The starting design is an 84-residue minibinder that lays a short strand alongside a strand of its target, a repressor from Enterobacterales, and rests three helices against the neighbouring surface.

Target sequence: MRMLDTIEKRLKCCRAATGTSPQEIVNYVQQKEMDLSYTTYTRWESGGTVPARRIDVINHIADFFSKNGLKVEGGWIMTGEGFPPQFTEYTELDEDTLFILASRQMPKAELVQVGGTYGEPYVSFGEFCIVSTDISIESNNNKLCYVREKNGLLIGLVKIVDEDHITINDIKCKKVDIIECRRVKWIQKK

Starting binder: SKRPPLFQKVDEEIDVEEFIANFAKGIREELKESGLSDEEAELLAEIIAKMLQMGMTDDEEERQELQQEITLLKLMLHGVRADQ

The predicted pose of the binder on its target:
């Protein structure tokens, strides 16, 4: 589906995004000594008429939007082609919040913020990971895991050696010393 | 060239496309429950899902395309809100 596929949609949405009125647009254009009535503009925005030969006026309208927080070219307004619009201020959802939202939608998963060096080299201090709530050691062979053992925490590659032993980052450990072995699903790097 | 993605998938069993689709559905339902209209919820959920997708790619060209799509969706959201 093509978004904003008509001139009237592009005009209306740009004006709405800038929080401006049709009269403000008309006033701006008239201050530039161009002929534009309120009625003509509102017909353009409603689709009642098409400004096919008025690129001169459309360029001034684009300039008005650009001064009100939405950088846009008149050619894009006319055709939907060319340089796309850009908001001049950042309004993005922050990355930590986005990763938190992702963790909440992931089944059998829990968000962990790494508060030490135990995640190196995979996860640094302050970074997040999403780890499984389900912790079978046997299912985690050759998997990166969040491991709690008798000596502390670490994130490492788990390999099963035999019935009683695993390695974590190539260091041999007894299975009986493993309190939690939870698969790492995603990592947020900063 | 490539730079590491902000969100790195480690577990190979996760289908990213399926997860993003389910993520968008979940966010949309939460937004409707908070009182947004169906149109607002659909657009905002798609915006948030594309932001997640943008965080997961190491392809700068894909990031630029997603950013452009997000901008267009934000314009549409403003238009929808103005009609209400």
């Amino acid at each position: 589906m093509r978004m904003l596929d008509t001139i009237e949609k592009r005009l209306k949405c740009c004006r709405a995004a800038t929080g401006t009125s049709p009269q403000e647009i008309v006033n701006y254009v008239q201050q530039k000594e161009m002929d534009l009535s309120y009625t003509t503009y509102t017909r353009w925005e409603s689709g009642g008429t098409v400004p096919a030969r008025r690129i001169d006026v459309i360029n001034h309208i684009a300039d008005f939007f650009s001064k009100n927080g939405l950088k846009v070219e008149g050619g894009w307004i006319m055709t939907g082609e060319g340089f796309p619009p850009q908001f001049t201020e950042y309004t993005e959802l922050d990355e930590d919040t986005l990763f938190i939202l992702a963790s909440r939608q992931m089944p059998k998963a829990e968000l962990v913020q790494v508060g030490g060096t135990y995640g190196e080299p995979y996860v640094s201090f302050g970074e997040f990971c999403i780890v499984s709530t389900d912790i079978s050691i046997e299912s985690n062979n050759n998997k990166l895991c969040y491991v709690r053992e008798k000596n502390g925490l670490l994130i490492g590659l788990v390999k099963i050696v035999d019935e009683d032993h695993i390695t974590i980052n190539d260091i041999k450990c007894k299975k009986v010393d493993i309190i939690e072995c939870r698969r790492v699903k995603w990592i947020q790097k900063k | 060239s490539k730079r590491p993605p902000l969100f790195q998938k480690v577990d190979e069993e996760i289908d990213v496309e399926e997860f993003i689709a389910n993520f968008a559905k979940g966010i949309r339902e939460e937004l409707k429950e908070s009182g947004l209209s169906d149109e607002e919820a659909e657009l905002l959920a798609e915006i948030i899902a594309k932001m997640l997708q943008m965080g997961m790619t190491d392809d700068e060209e894909e990031r630029q395309e997603l950013q452009q799509e997000i901008t267009l969706l934000k314009l549409m959201l403003h238009g929808v809100r103005a009609d209400q």

Binder residues 6 to 11 form backbone hydrogen bonds with target Lys185, Ile187 and Lys189. The binder's first two helices cover the target helix around Ala102, while its third reaches target Met3, Ala16 and Phe87. All structures and outcomes here are computed predictions, not laboratory measurements.

Q: How does Lys9Gly/Phe19Tyr compare with the starting binder?

A: It performs about the same in silico, so the start is kept. Gly9 gives up most of the strand residue's contact with target Trp186, while Tyr19, in the first helix, adds a hydrogen bond to the backbone of target Ala102. The effects may cancel, or both may be small.

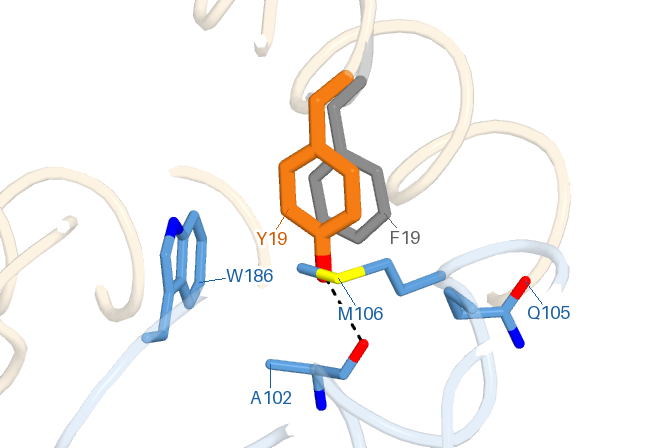
Phe19Tyr is shown near target Ala102 and Trp186, with the old side chain gray, the new one orange and target residues blue. Only one of the repeated predictions is pictured each time, with dashes for its possible hydrogen bonds; the text counts only contacts that most of the models share.

Q: What does Phe23Tyr/Asp83Ala do?

A: It brings a large predicted loss. Tyr23 keeps the ring's contacts with target Leu101, Ala102 and Gln105, but Ala83, ending the third helix, loses the salt bridge to target Lys12. Either the missing charge or a poorly accommodated hydroxyl could be responsible.

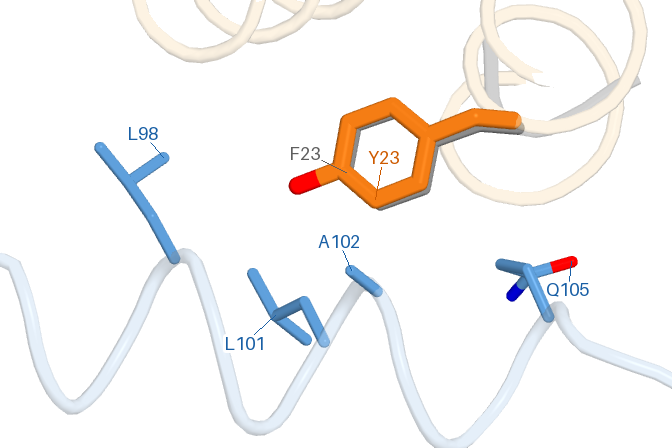
Phe23Tyr is shown with target Leu101, Ala102 and Gln105.

Q: How does Leu6Lys/Phe7Trp fare?

A: The modelled interaction gets much weaker. Lys6 keeps its backbone bond but leaves target Glu95. The larger Trp7 trades target Leu98 for contacts including Phe128 and Trp186, and binder Phe19 loses target Ala102 and Gln105, suggesting that the pair disturbs the nearby fit.

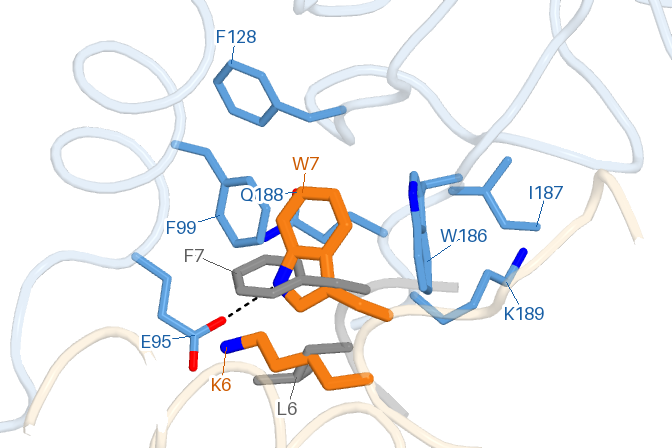
Leu6Lys/Phe7Trp is shown among target Glu95, Phe99, Phe128 and Trp186.

Q: What follows from Glu30Arg in the first helix?

A: This variant underperforms in silico. Glu30 forms a salt bridge with target Arg104 and a hydrogen bond with target Gln105, whereas arginine only grazes Gln105. Placing a positive charge near Arg104 probably adds repulsion.

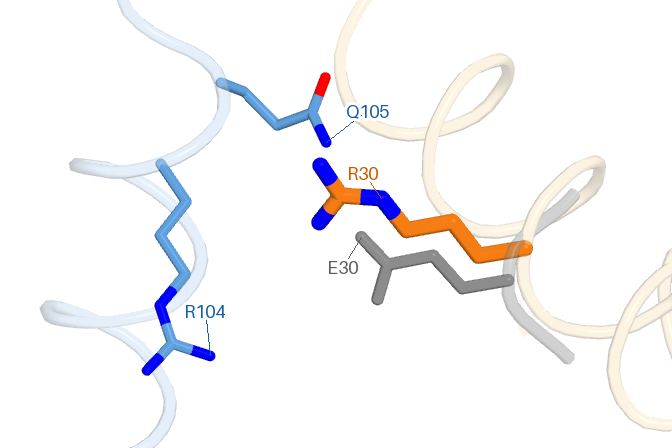
Glu30Arg is shown beside target Arg104 and Gln105.

Q: What happens with Val10Met/Phe23Gly?

A: It is expected to be a weaker binder. Met10 retains valine's partners and also reaches target Trp186, but Gly23 leaves target Leu101 and hardly meets Ala102 or Gln105. Losing the ring is a plausible cause, though it is not isolated here.

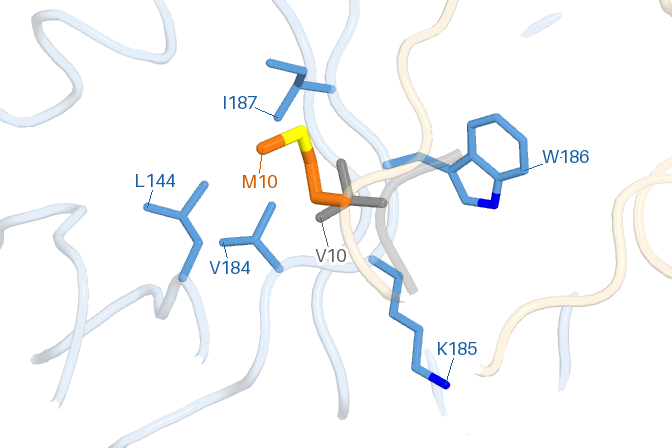
Val10Met is shown with target Leu144, Val184, Trp186 and Ile187.

Q: How does Asp11Glu/His78Val compare?

A: It is far inferior by the score. In the loop, Glu11 adds a salt bridge to target Lys185, and in the third helix Val78 still meets target Ala16 and Ala17. These local contacts do not explain the loss, although binder Phe7, Ile14 and Phe19 shed contacts elsewhere.

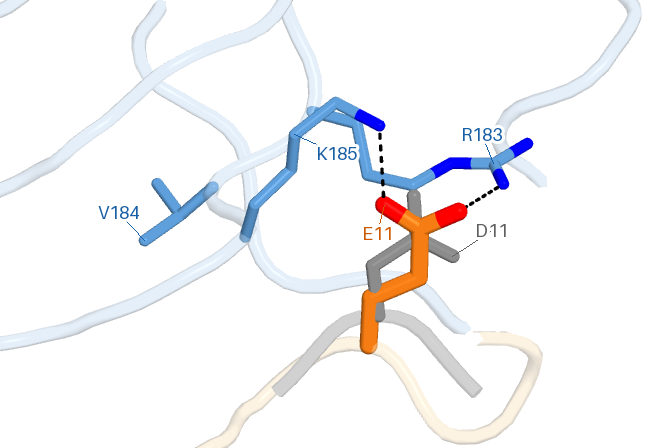
Asp11Glu is shown beside target Arg183 and Lys185.

Q: What does Leu52Lys do in the second helix?

A: The predicted loss is large. Leucine lies against target Leu98 and Ala102, while lysine finds no stable partner. The binder shifts, and its Val10 loses the backbone bond to target Lys185. This hydrophobic patch probably cannot accommodate a charge.

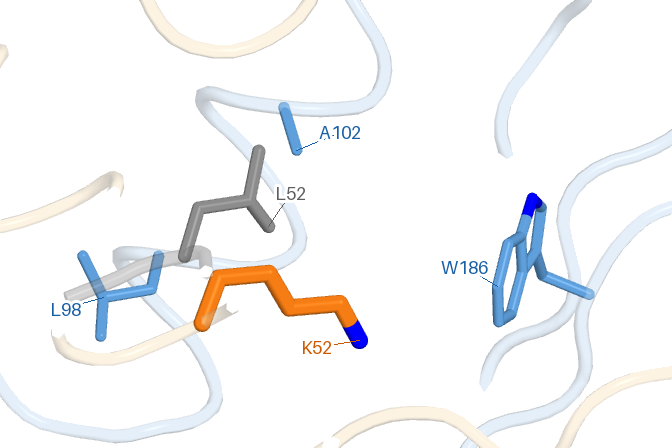
Leu52Lys is shown with target Leu98, Ala102 and Trp186.

Q: How does Gly79Ala/Ala82Glu fare in the third helix?

A: It outperforms the start in silico and becomes the best design so far. Alanine's methyl group settles against target Cys13, which glycine only brushes, and Glu82 forms a salt bridge with target Arg15 while resting on Ala16. Either change, or both, may help.

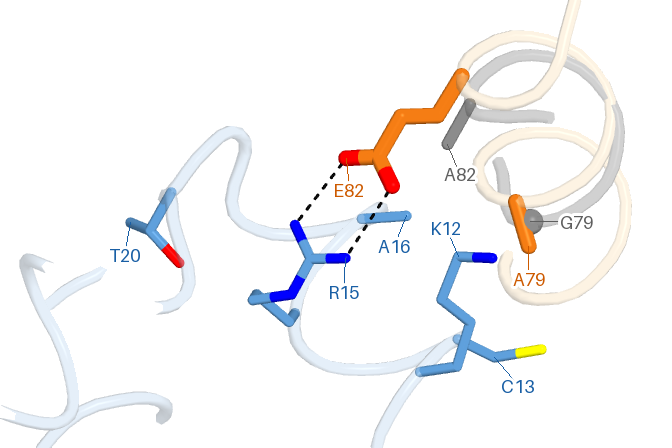
Gly79Ala/Ala82Glu is shown near target Cys13, Arg15 and Ala16.

Q: What does adding Pro5Asp/Ile27Ser to that design do?

A: The modelled interaction becomes much weaker. Asp5 gains a salt bridge to target Lys189, but Ser27 loses isoleucine's light touch on target Gln105, and binder Leu52 leaves target Leu98. Removing a rigid proline or a hydrophobic helix residue may unsettle the binder's shape.

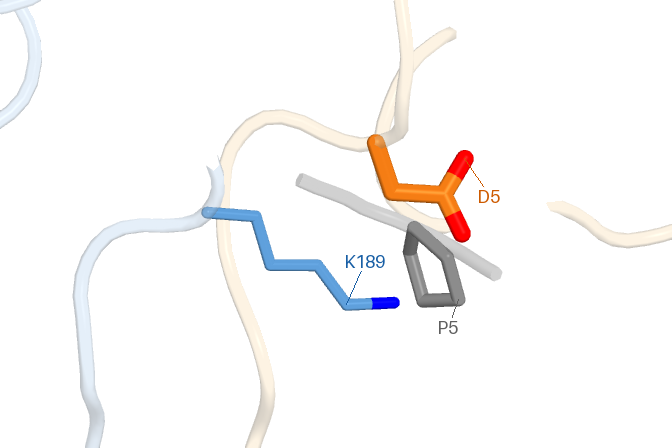
Pro5Asp is shown beside target Lys189.

Q: What is the effect of Asp11Tyr/Glu82Leu?

A: It underperforms by a wide margin in silico. Tyr11 meets target Lys143 but forfeits the salt bridge to target Arg183 and the backbone bond to Lys185. Leu82 cannot pair with target Arg15. Both sites seem to suit acidic side chains.

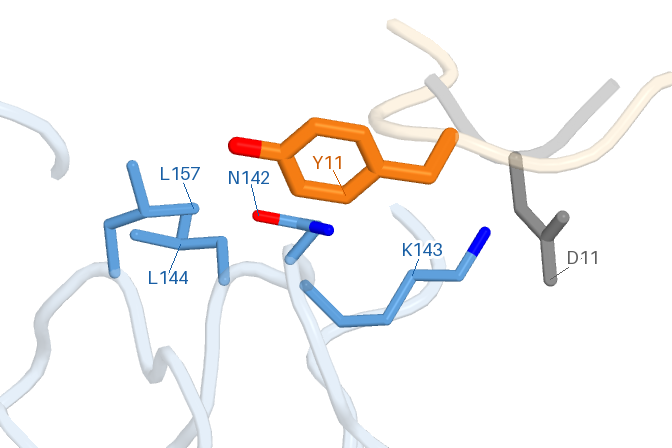
Asp11Tyr is shown near target Lys143 and Leu144, with the old binder laid onto the new pose.

Q: How does Leu6Ala/Glu13Asp compare?

A: It gives a predicted gain, and both loop changes carry forward. Ala6 keeps the backbone bond to target Lys189, while binder Phe7 takes over the contact with target Glu95. The shorter Asp13 still pairs with target Arg183. The contacts do not clearly explain the gain.

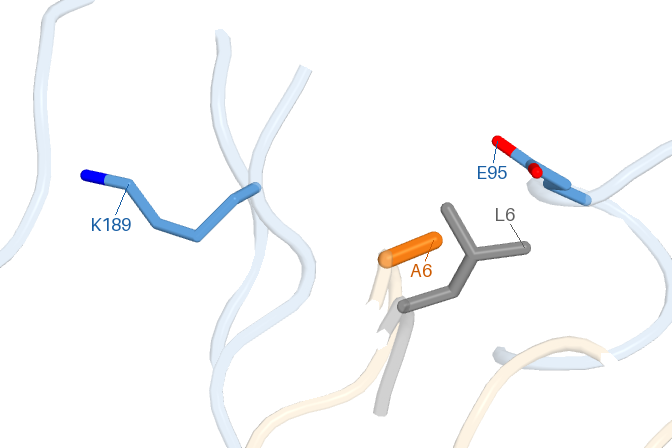
Leu6Ala is shown with target Glu95 and Lys189.

Q: What happens with Lys9Asn?

A: The variant is superior by the score and becomes the best design so far. Asparagine stays against target Trp186 and adds a hydrogen bond to it, while binder Glu12 gains a salt bridge to target Lys143. A short, neutral amide may suit this lysine-rich surface better than another positive charge.

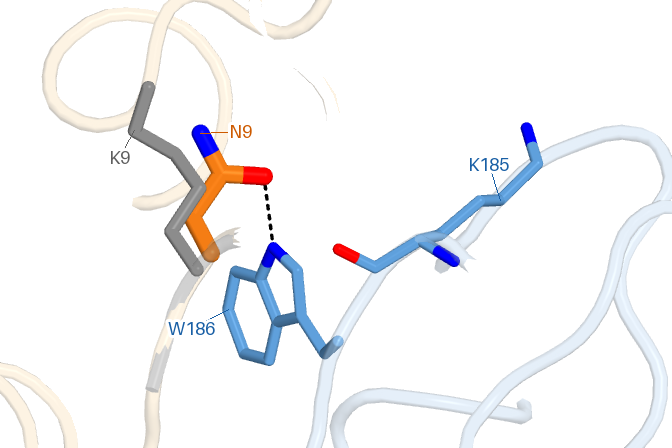
Lys9Asn is shown beside target Lys185 and Trp186.

Q: What follows from Glu30Leu?

A: Predicted binding is essentially unchanged, and Glu30 stays. Leucine loses the hydrogen bond to target Gln105, so that bond appears dispensable. This suggests that arginine's earlier penalty comes from its charge.

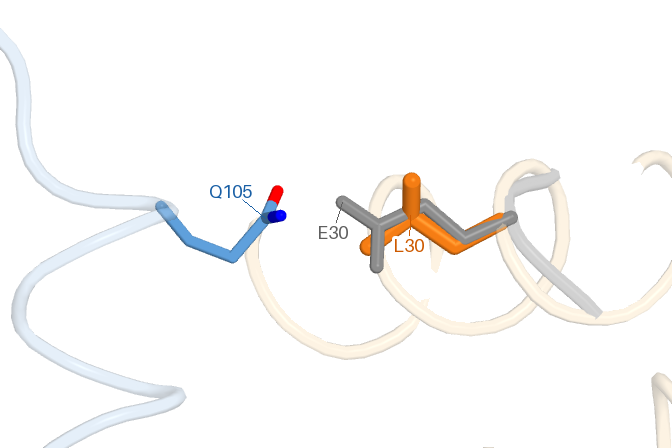
Glu30Leu is shown beside target Gln105.

Q: How does Phe7Met fare in the strand?

A: The modelled interaction gets weaker. Methionine still meets target Glu95, Leu98 and Phe99 but loses Gln188. A flexible chain probably fills this space less well than a flat phenyl ring.

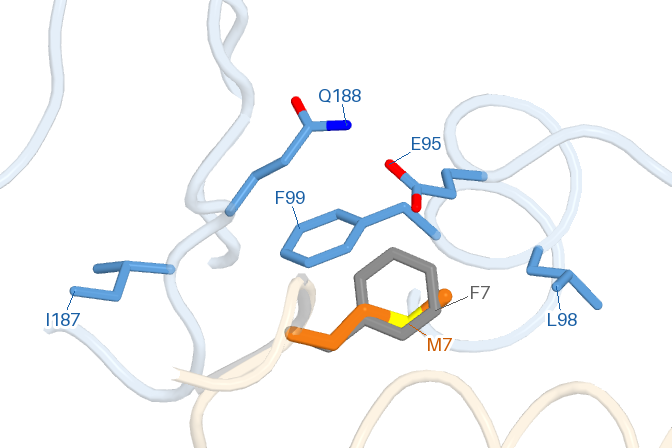
Phe7Met is shown among target Glu95, Leu98, Phe99 and Gln188.

Q: What does Val10Gln/His78Met do?

A: It is inferior by the score. Gln10 keeps the backbone bond to target Lys185 but brings a polar amide among target Leu144, Val184 and Ile187, which may be costly. Met78 keeps histidine's partners, and its share of the loss is unknown.

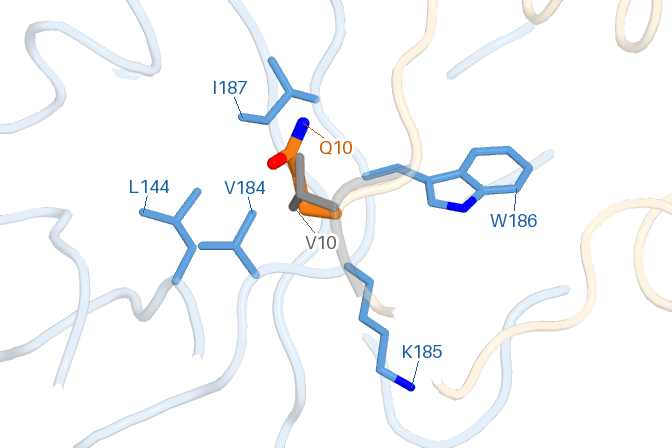
Val10Gln is shown with target Leu144, Val184 and Ile187.

Q: What is the effect of Asn9Glu/Asp13Glu?

A: A much weaker binder is expected. Glu9 still touches target Trp186 but loses the hydrogen bond, and binder Glu12 parts from target Lys143. Glu13 keeps the bridge to target Arg183. The lost polar contacts may matter, as may the extra length at position 13.

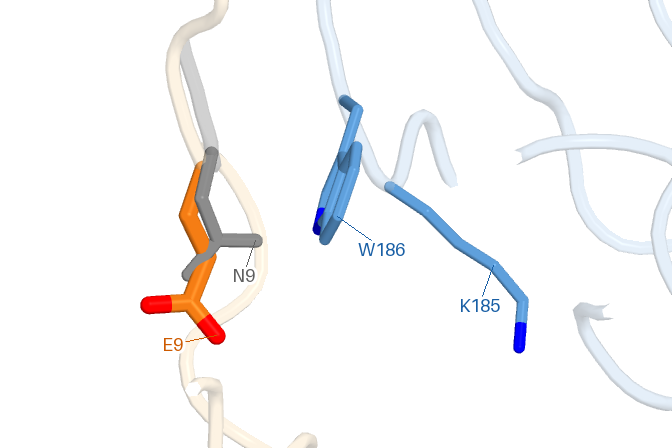
Asn9Glu is shown beside target Lys185 and Trp186.

Q: How does Phe23Val compare?

A: The result is a predicted loss. Valine reaches target Gln105 but no longer Leu101 or Ala102, so it seems too small to span this face of the target helix.

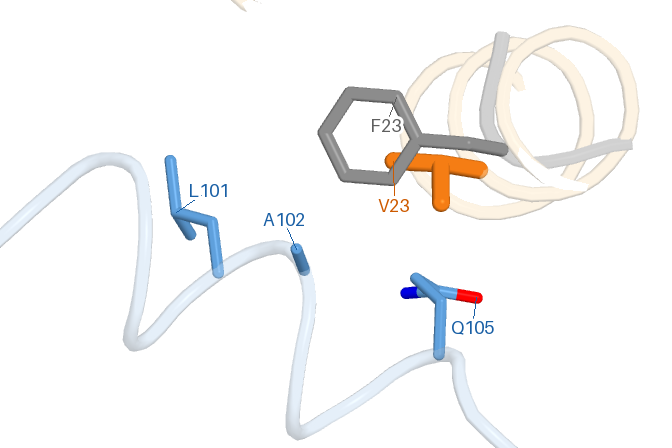
Phe23Val is shown with target Leu101, Ala102 and Gln105.

The best design overall carries Leu6Ala/Lys9Asn/Glu13Asp/Gly79Ala/Ala82Glu. It far outperforms the start in silico, and its interface is predicted with confidence.

Final binder: SKRPPAFQNVDEDIDVEEFIANFAKGIREELKESGLSDEEAELLAEIIAKMLQMGMTDDEEERQELQQEITLLKLMLHAVREDQ

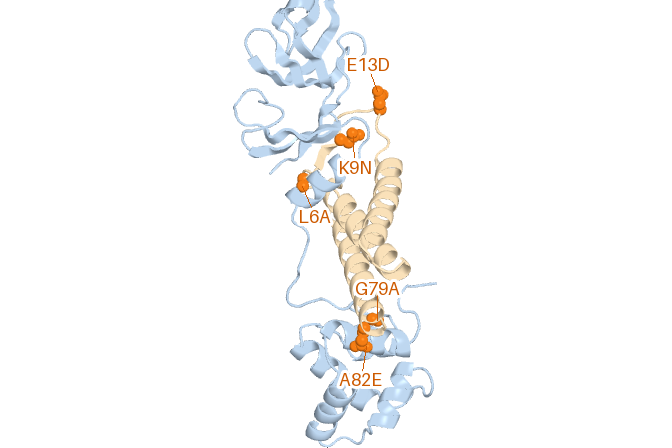
The final complex is shown with the target pale blue, the binder pale orange and side chains that differ from the start as orange spheres.

Against this target, the predictions favor a binder that preserves backbone pairing through positions 6 to 11 and supports it with well-fitted hydrophobic side chains. Single changes support phenylalanine at 7 and 23 and leucine at 52, all facing the target helix that bears Leu98 and Ala102. They also support asparagine at 9, against target Trp186.

Paired changes give less certain support to alanine at binder positions 6 and 79, valine at 10, aspartate at 11 and 13 facing target Arg183, and acidic residues at 82 and 83 facing target Arg15 and Lys12. Binder Leu72, Leu75 and Met76 cover a further hydrophobic patch but are untested.

The predictions disfavor a positive charge at binder position 30 or 52 and replacing the rings at 7 and 23 with smaller side chains. A new salt bridge does not guarantee a predicted gain, especially when hydrophobic contacts are lost elsewhere.